The target was a DUF309 domain-containing protein from Alicyclobacillaceae, possibly a single domain of a longer chain. Its site was a largely helical surface, with aromatic and aliphatic side chains set among charged ones.

Target sequence: MRSSETHLARRASRHEGILTLDERLLAYLHCYNIRRDYFLCHEYGESLWLDSGRPEALKGLIQAAVCLYHLENGNVRGAYPMWLRAKAYMQSIRPVYEQIDIESLLRDTQRVFDHLPRDLFERVVPEQRIALLQLPIVTLRILDSNLAEQVKTMTLPPLHGDEAEGGDRDDAHHLT

The starting design was a 78-residue minibinder: MELSEEERRRLRRRSFFILLGEMMAEVEELKRRARAAGGSESVIRAIDELADKYFELLMEMSRHGASIREAVKVIYRV

Here is the predicted structure of the unmutated complex.
């Protein structure tokens, strides 16, 4: 095993007798299941992944969300390889990781890709082409009902703690 | 008309997202070509290891808002 430090950052903890998780993992789940905002899934997952010593499990979860972002934007060509890597990274955390049903995640996401027309894998297409397919929605199954309720009702934490306070100056040019 | 600082950071992160998707597609194409040319599994594994390093670099650039110049410094430790 390559990530000997993986368990240190993702241990579920008790708070006043209630099971909970790192707030950024809860935020990832909220963005995935409630907001369907896979870009925000990446933001929260990346923050946690970097602070936790880059564990393989979180790299897998991040890519599991990011591949759907690319799929929805018409880039199946990039999305599918990313999904394949996510699957590989998540093998070691089957069948359950932090109360998340990994088996259903693996099955349901693969099913989405398995039914895509093959021509979509060859080039980026307009996102409307993907929208017309009416693909099934993948939902992360949270096995503990209290955690599921926390995810549903939470207010998303700020991402400011992931960036140096006050030092977030950007030298990048305008995109246009 | 001007984008806020927050909007600029968001667009930059999205640009790294797009780049990540294209890089993953190119990595799979490279592996396919390597196999067709008779490449060993050790060659394929080396390509995968390089892709993993570029994934981590793009994640660092996304988090810190790094320019290409800053990314080069991280890669080459200058």
């Amino acid at each position: 095993m390559r990530s000997s430090e993986t368990h240190l950052a993702r241990r579920a903890s008790r708070h006043e007798g209630i099971l909970t998780l790192d707030e950024r993992l809860l935020a990832y789940l909220h963005c995935y299941n409630i907001r369907r905002d896979y870009f925000l899934c990446h933001e929260y997952g990346e923050s946690l992944w970097l602070d936790s010593g880059r564990p393989e499990a979180l790299k897998g979860l991040i890519q599991a969300a990011v591949c759907l972002y690319h799929l929805e934007n018409g880039n199946v060509r990039g999305a599918y390889p990313m999904w394949l890597r996510a699957k590989a990274y998540m093998q070691s955390i089957r069948p359950v990781y932090e109360q998340i049903d990994i088996e259903s995640l693996l099955r349901d996401t693969q099913r989405v890709f398995d039914h895509l027309p093959r021509d979509l894998f060859e080039r980026v297409v307009p996102e409307q082409r993907i929208a017309l397919l009416q693909l099934p929605i993948v939902t992360l199954r949270i096995l503990d009902s209290n955690l599921a309720e926390q995810v549903k009702t939470m207010t998303l934490p700020p991402l400011h703690g992931d960036e140096a306070e006050g030092g977030d100056r950007d030298d990048a040019h305008h995109l246009t | 008309m001007e984008l806020s600082e927050e909007e600029r950071r968001r667009l930059r992160r999205r640009s790294f997202f797009i780049l990540l998707g294209e890089m993953m597609a190119e990595v799979e194409e490279l592996k396919r070509r390597a196999r067709a040319a008779g490449g060993s599994e050790s060659v394929i594994r080396a390509i995968d290891e390089l892709a993993d390093k570029y994934f981590e670099l793009l994640m660092e650039m996304s988090r810190h808002g790094a320019s290409i110049r800053e990314a080069v410094k991280v890669i080459y430790r200058v």

Every structure here was predicted, and every verdict on binding was computed from those models rather than measured.

The binder's first helix lay against the target's Phe39, Tyr69, Pro81 and Met82. Its second covered the target's Trp49 and Leu50 and offered carboxylates to Arg54, Lys59 and Arg85. Each mutant was made from the best binder so far, the incumbent, and compared with it.

The first mutant, with leucine in place of Phe17, gave a predicted gain in affinity. Both side chains, on the first helix, packed against the target's Phe39, His42, Val66 and Tyr69, and a backbone hydrogen bond to His70 persisted. Leucine may have fitted this aromatic-lined patch more comfortably, though the unchanged contacts could not show that. Leu17 was carried forward.

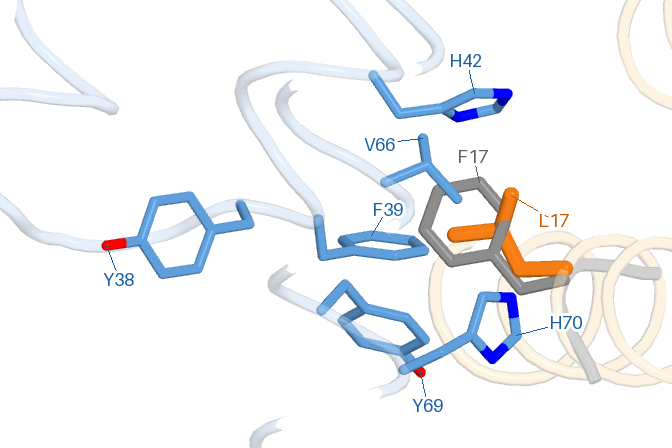
Leucine (new, orange) in place of Phe17 (old, gray), with the target's Tyr38, Phe39, His42, Val66, Tyr69 and His70 in blue. Throughout, dashed lines are the polar contacts of just the one model drawn; the text counts only contacts that most of the models share.

With aspartate in place of Glu56 and glutamine in place of His64, both on the second helix, the binder was predicted to bind far more strongly than the incumbent. Glu56 had rested on the target's Trp49 and formed salt bridges with Arg54 and Lys59. The shorter aspartate gave up only Arg54, while the binder's Asp52 gained a backbone hydrogen bond to Lys59. Position 64 had no steady contact either way. A closer fit around Lys59 was plausible, but neither mutation could take sole credit. Both were kept.

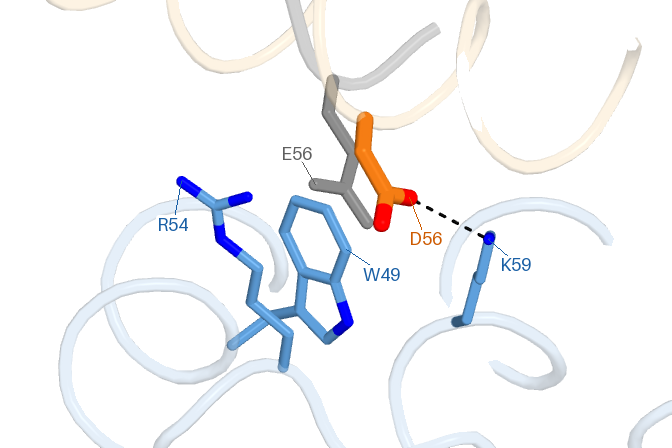
Aspartate in place of Glu56, with the target's Trp49, Arg54 and Lys59.

Glutamate in place of Lys73 left predicted binding about as it was. Neither residue, on the third helix, had a steady target contact, which probably made the charge reversal harmless. The incumbent stayed.

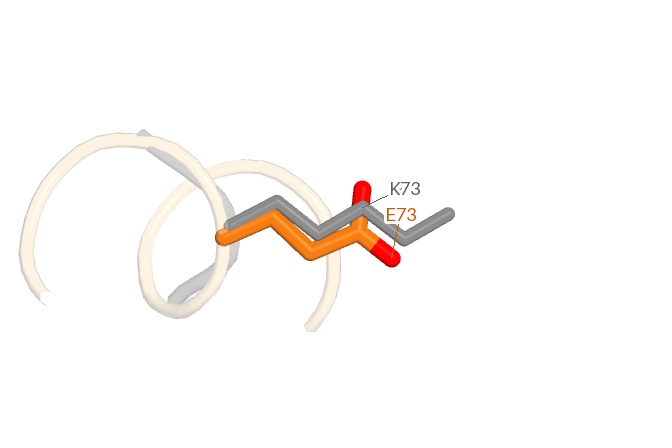
Glutamate in place of Lys73, with the old binder superposed on the new pose and no target residue near enough to draw.

I'd call lysine in place of Arg63 roughly neutral for predicted binding. Either long, basic side chain lay against the target's Leu50 from the second helix. The binder's Arg13 gained a salt bridge to the target's Glu46, without evident benefit. Arg63 was retained.

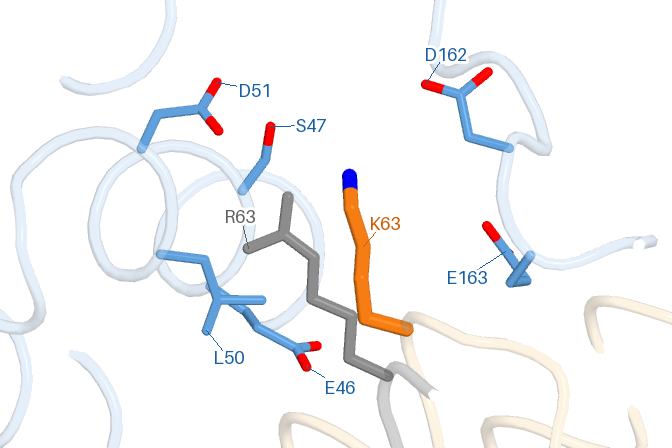
Lysine in place of Arg63, with the target's Glu46, Ser47, Leu50, Asp51, Asp162 and Glu163.

The mutant with proline in place of Glu5 and tyrosine in place of Glu28 was predicted to engage the target more strongly than the incumbent did. Position 5, at the start of the first helix, had no steady contact before or after. Farther along, Glu28 had touched the target's Pro81, and tyrosine reached Leu84 as well, offering a ring to a nonpolar surface. The pose shifted: the binder's Met24 gained packing on Pro81 and Met82, and its Arg13 bridged to Glu46, while its Asp48 lost a backbone hydrogen bond to Arg85. Better hydrophobic coverage seemed a likely reason, though a contribution from proline could not be excluded. This became the incumbent.

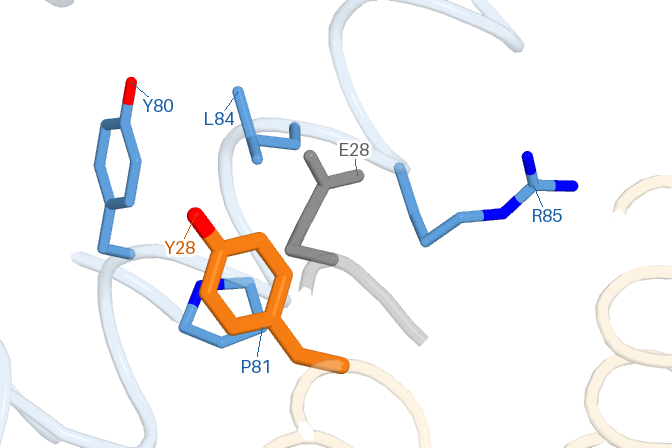
Tyrosine in place of Glu28, with the target's Tyr80, Pro81, Leu84 and Arg85.

The mutant with leucine in place of Met24 and glutamate in place of Asp56 showed poorer predicted binding. Leucine kept the target's Met82 and Arg85 but lost Pro81, perhaps lacking methionine's reach. Glu56 recovered its bridge to the target's Arg54, yet the binder's Asp52 lost its backbone bond to Lys59 and its Asp48 stopped packing on Arg85. Either mutation could have been responsible, and neither was kept.

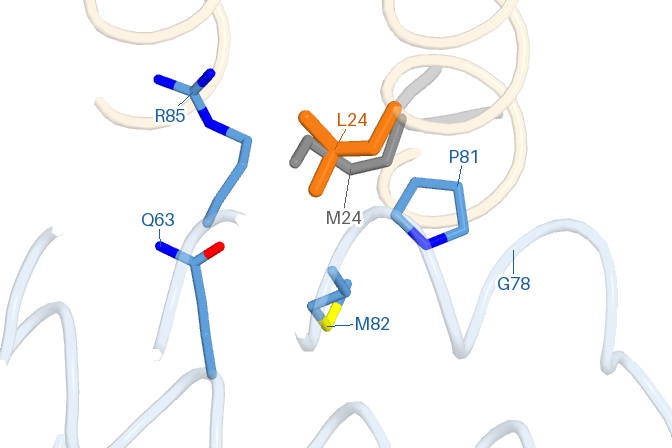
Leucine in place of Met24, with the target's Gln63, Gly78, Pro81, Met82 and Arg85.

Leucine in place of Arg12, together with lysine in place of Arg63, brought a large predicted loss in affinity. Position 12, on the first helix, had no steady contact in either form. By now Arg63 had a salt bridge to the target's Asp51; lysine lost it, kept Leu50, and added packing and a backbone hydrogen bond at Glu46. The binder also lost its links from Arg10 to Phe39, Arg13 to Glu46 and Asp52 to Lys59. Lysine alone had been neutral in an earlier incumbent lacking the Asp51 bridge, so the cause could have been that bridge, an indirect effect of Leu12, or both. The pair was dropped.

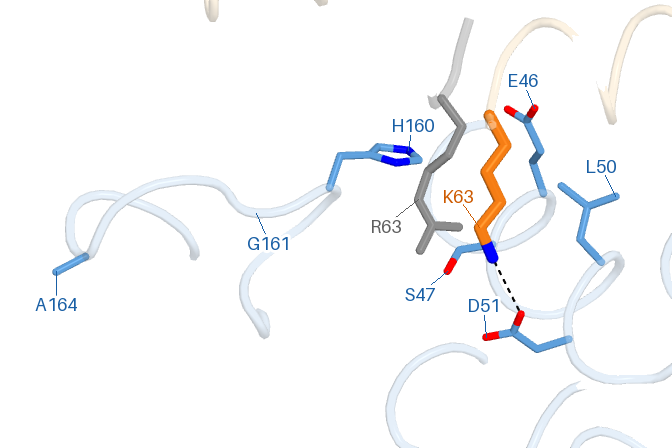
Lysine in place of Arg63, with the target's Glu46, Ser47, Leu50, Asp51, His160, Gly161 and Ala164.

With glutamate in place of Arg8, the binder was expected to bind about as strongly as the incumbent. This position, early in the first helix, held no steady target contact with either charge. Arg8 stayed.

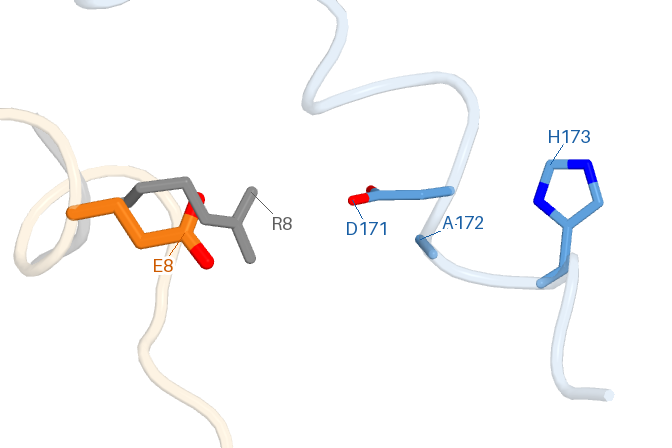
Glutamate in place of Arg8, with the target's Asp171, Ala172 and His173.

Tyrosines in place of both Glu60 and Arg63 weakened predicted binding. These second-helix positions still packed on the target's Leu50 but surrendered their salt bridges to Arg54 and Asp51. Tyr63 reached the target's Glu46, Ser47 and His160, hydrogen-bonding to the His160 backbone. In the shifted pose, the binder's Arg9 engaged Gly161 and its Asp56 bridged to Arg54, while contacts from its Arg10, Arg13 and Asp48 were lost. The new contacts apparently did not make up for the lost charge pairs, and the incumbent stood.

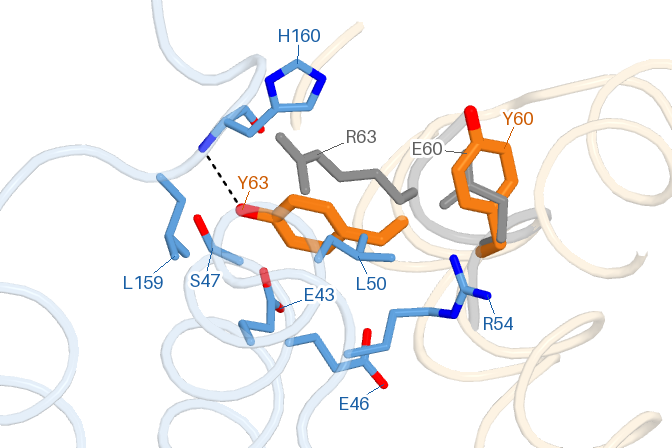
Tyrosines in place of Glu60 and Arg63, with the target's Glu43, Glu46, Ser47, Leu50, Arg54, Leu159 and His160.

I'd call asparagine in place of Arg9 about neutral for modelled binding. Arginine had only grazed the target's Gly161 from the first helix, and asparagine made no steady contact, so there was probably little to lose. The pose shifted, and the mutation was not adopted.

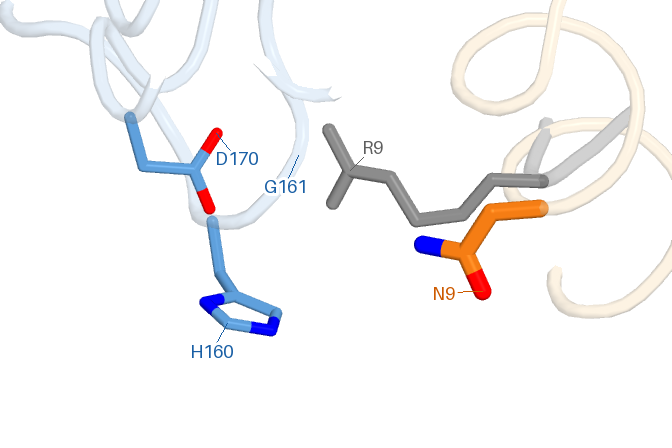
Asparagine in place of Arg9, with the target's His160, Gly161 and Asp170.

The mutant with proline in place of Leu17 and serine in place of Glu60 was predicted to engage the target far less strongly than the incumbent did. Its placement was too uncertain to assign contacts. Proline could have distorted the first helix where leucine met the target's Phe39 and Val66, while serine lacked the charge to pair with Arg54. Both were discarded.

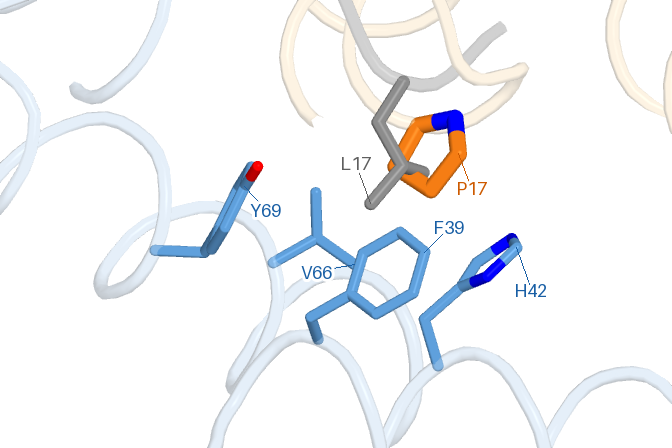
Proline in place of Leu17, with the target's Phe39, His42, Val66 and Tyr69.

The mutant with glutamate in place of Asp56 and histidine in place of Gln64 showed much poorer predicted binding. Glu56 again added the target's Arg54 to Trp49 and Lys59, while position 64 merely brushed Glu165 instead of Ala164. The binder lost its links from Arg13 to Glu46, Met24 to Pro81 and Asp48 to Arg85. This reversal supported the Asp56 and Gln64 pair, which stayed. Both returns to Glu56 had fared worse despite an extra salt bridge, although neither isolated it.

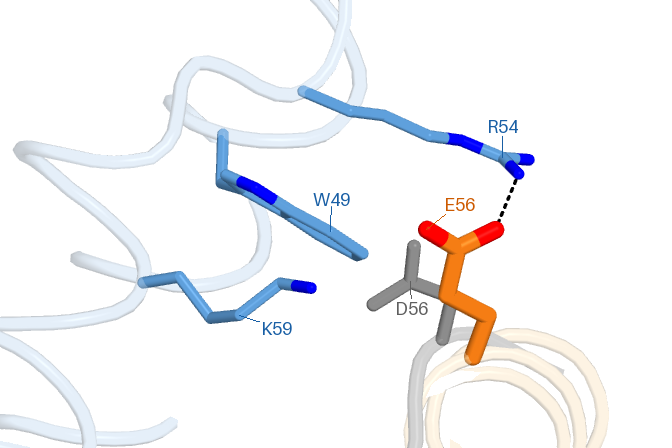
Glutamate in place of Asp56, with the target's Trp49, Arg54 and Lys59.

Arginines in place of both Leu17 and Glu60 gave a large predicted loss in affinity. No reliable pose emerged. Presumably one charge suited the target's nonpolar patch around Val66 poorly, or the other repelled the target's Arg54, or both. The incumbent remained.

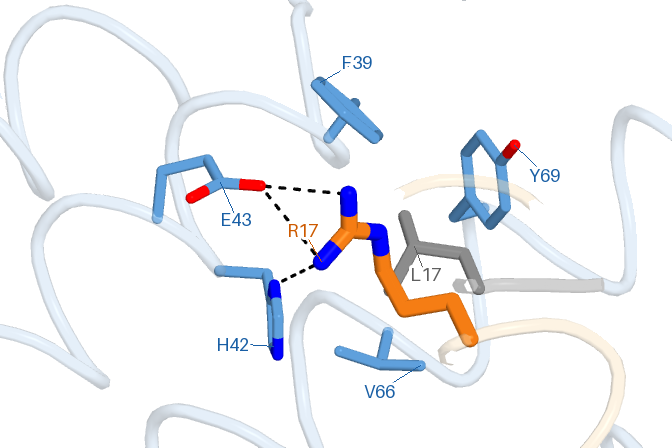
Arginine in place of Leu17, with the target's Phe39, His42, Glu43, Val66 and Tyr69.

With lysine in place of Tyr54, the binder was predicted to bind about as strongly as the incumbent. Neither second-helix residue contacted the target steadily. The pose shifted, and the binder's Arg14 gained a hydrogen bond to Tyr69, while its Leu20 left Met82 and its Phe55 left Trp49. These changes may have offset one another. Tyr54 was retained.

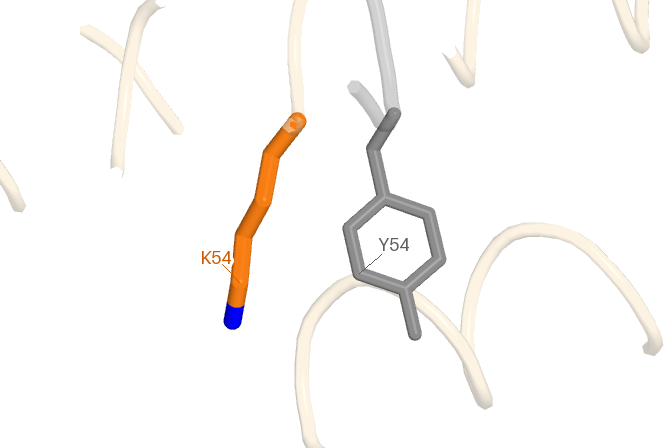
Lysine in place of Tyr54, with no target residue near enough to draw.

Aspartate in place of Ile18 left predicted binding essentially unchanged. Isoleucine had skimmed the target's His70, and aspartate skimmed Tyr69 too; elsewhere, the binder's Asp52 gained packing on Tyr89. Though next to Leu17, this position seemed peripheral enough to tolerate a charge. Ile18 stayed.

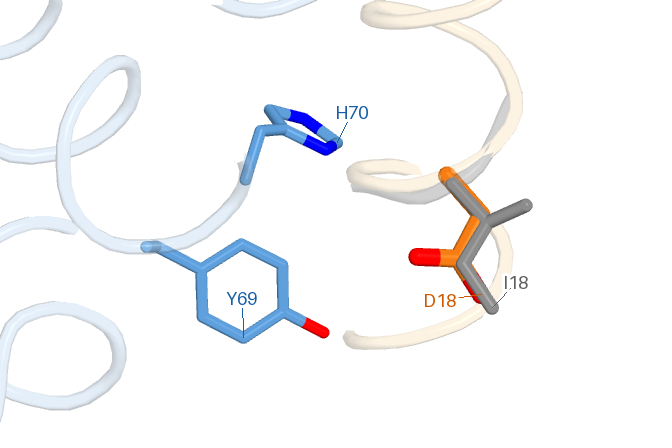
Aspartate in place of Ile18, with the target's Tyr69 and His70.

I'd call asparagine in place of Leu17, with glutamine in place of Glu60, a heavy loser for predicted binding. Asn17 kept the target's Phe39, Tyr69 and His70 but lost Val66 and traded packing on His42 for a hydrogen bond. Gln60 left the target's Leu50 and held Arg54 by a hydrogen bond instead of a salt bridge. The binder's Arg63 gained Glu43 and Ser47, and its Asp52 packed on Tyr89, but links from Arg10 to Phe39, Asp52 to Lys59 and Phe55 to Trp49 disappeared. The amides apparently substituted poorly for nonpolar packing, charge or both, and were not kept.

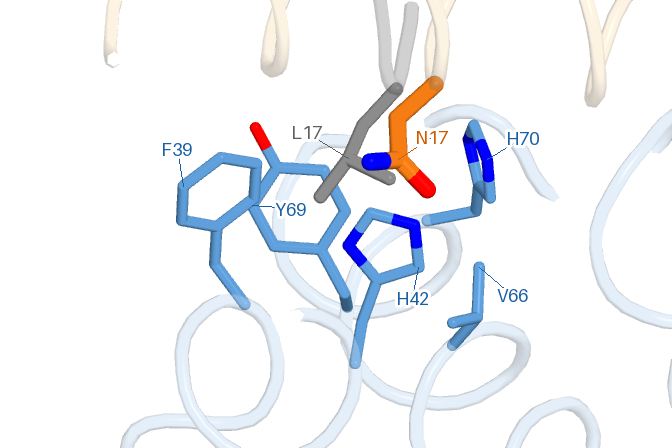
Asparagine in place of Leu17, with the target's Phe39, His42, Val66, Tyr69 and His70.

The best design overall carried Pro5, Leu17, Tyr28, Asp56 and Gln64. It had a confidently modelled interface and was predicted to bind far better than the starting design.

Final sequence: MELSPEERRRLRRRSFLILLGEMMAEVYELKRRARAAGGSESVIRAIDELADKYFDLLMEMSRQGASIREAVKVIYRV

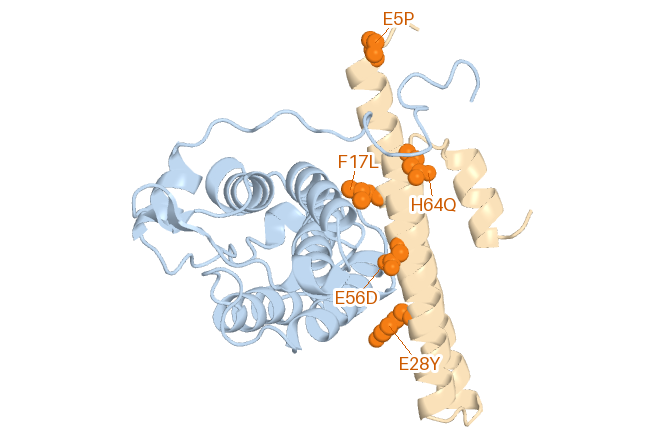
The final complex, with the target pale blue, the binder pale orange and the side chains that differ from the start as orange spheres.

The predictions favored nonpolar packing flanked by matched charges. On the binder's first helix, that meant leucine at 17 against the target's Phe39, His42, Val66 and Tyr69, with Met24 and Tyr28 covering Pro81, Met82 and Leu84, and Arg13 pairing with Glu43 and Glu46. On the second, Phe55 and Met59 covered the target's Trp49. Acidic side chains at 48 and 52 met the target's Arg85, a short aspartate at 56 met Lys59, Glu60 met Arg54, and Arg63 met Asp51. Apart from Leu17, these preferences came from paired mutations or from the contacts alone.

The models disfavored proline or polar residues at 17 combined with loss of the acid at 60, tyrosines at both 60 and 63, and the pairs that restored Glu56. Single mutations at binder positions 8, 9, 18, 54 and 73, which touched the target lightly if at all, made little predicted difference.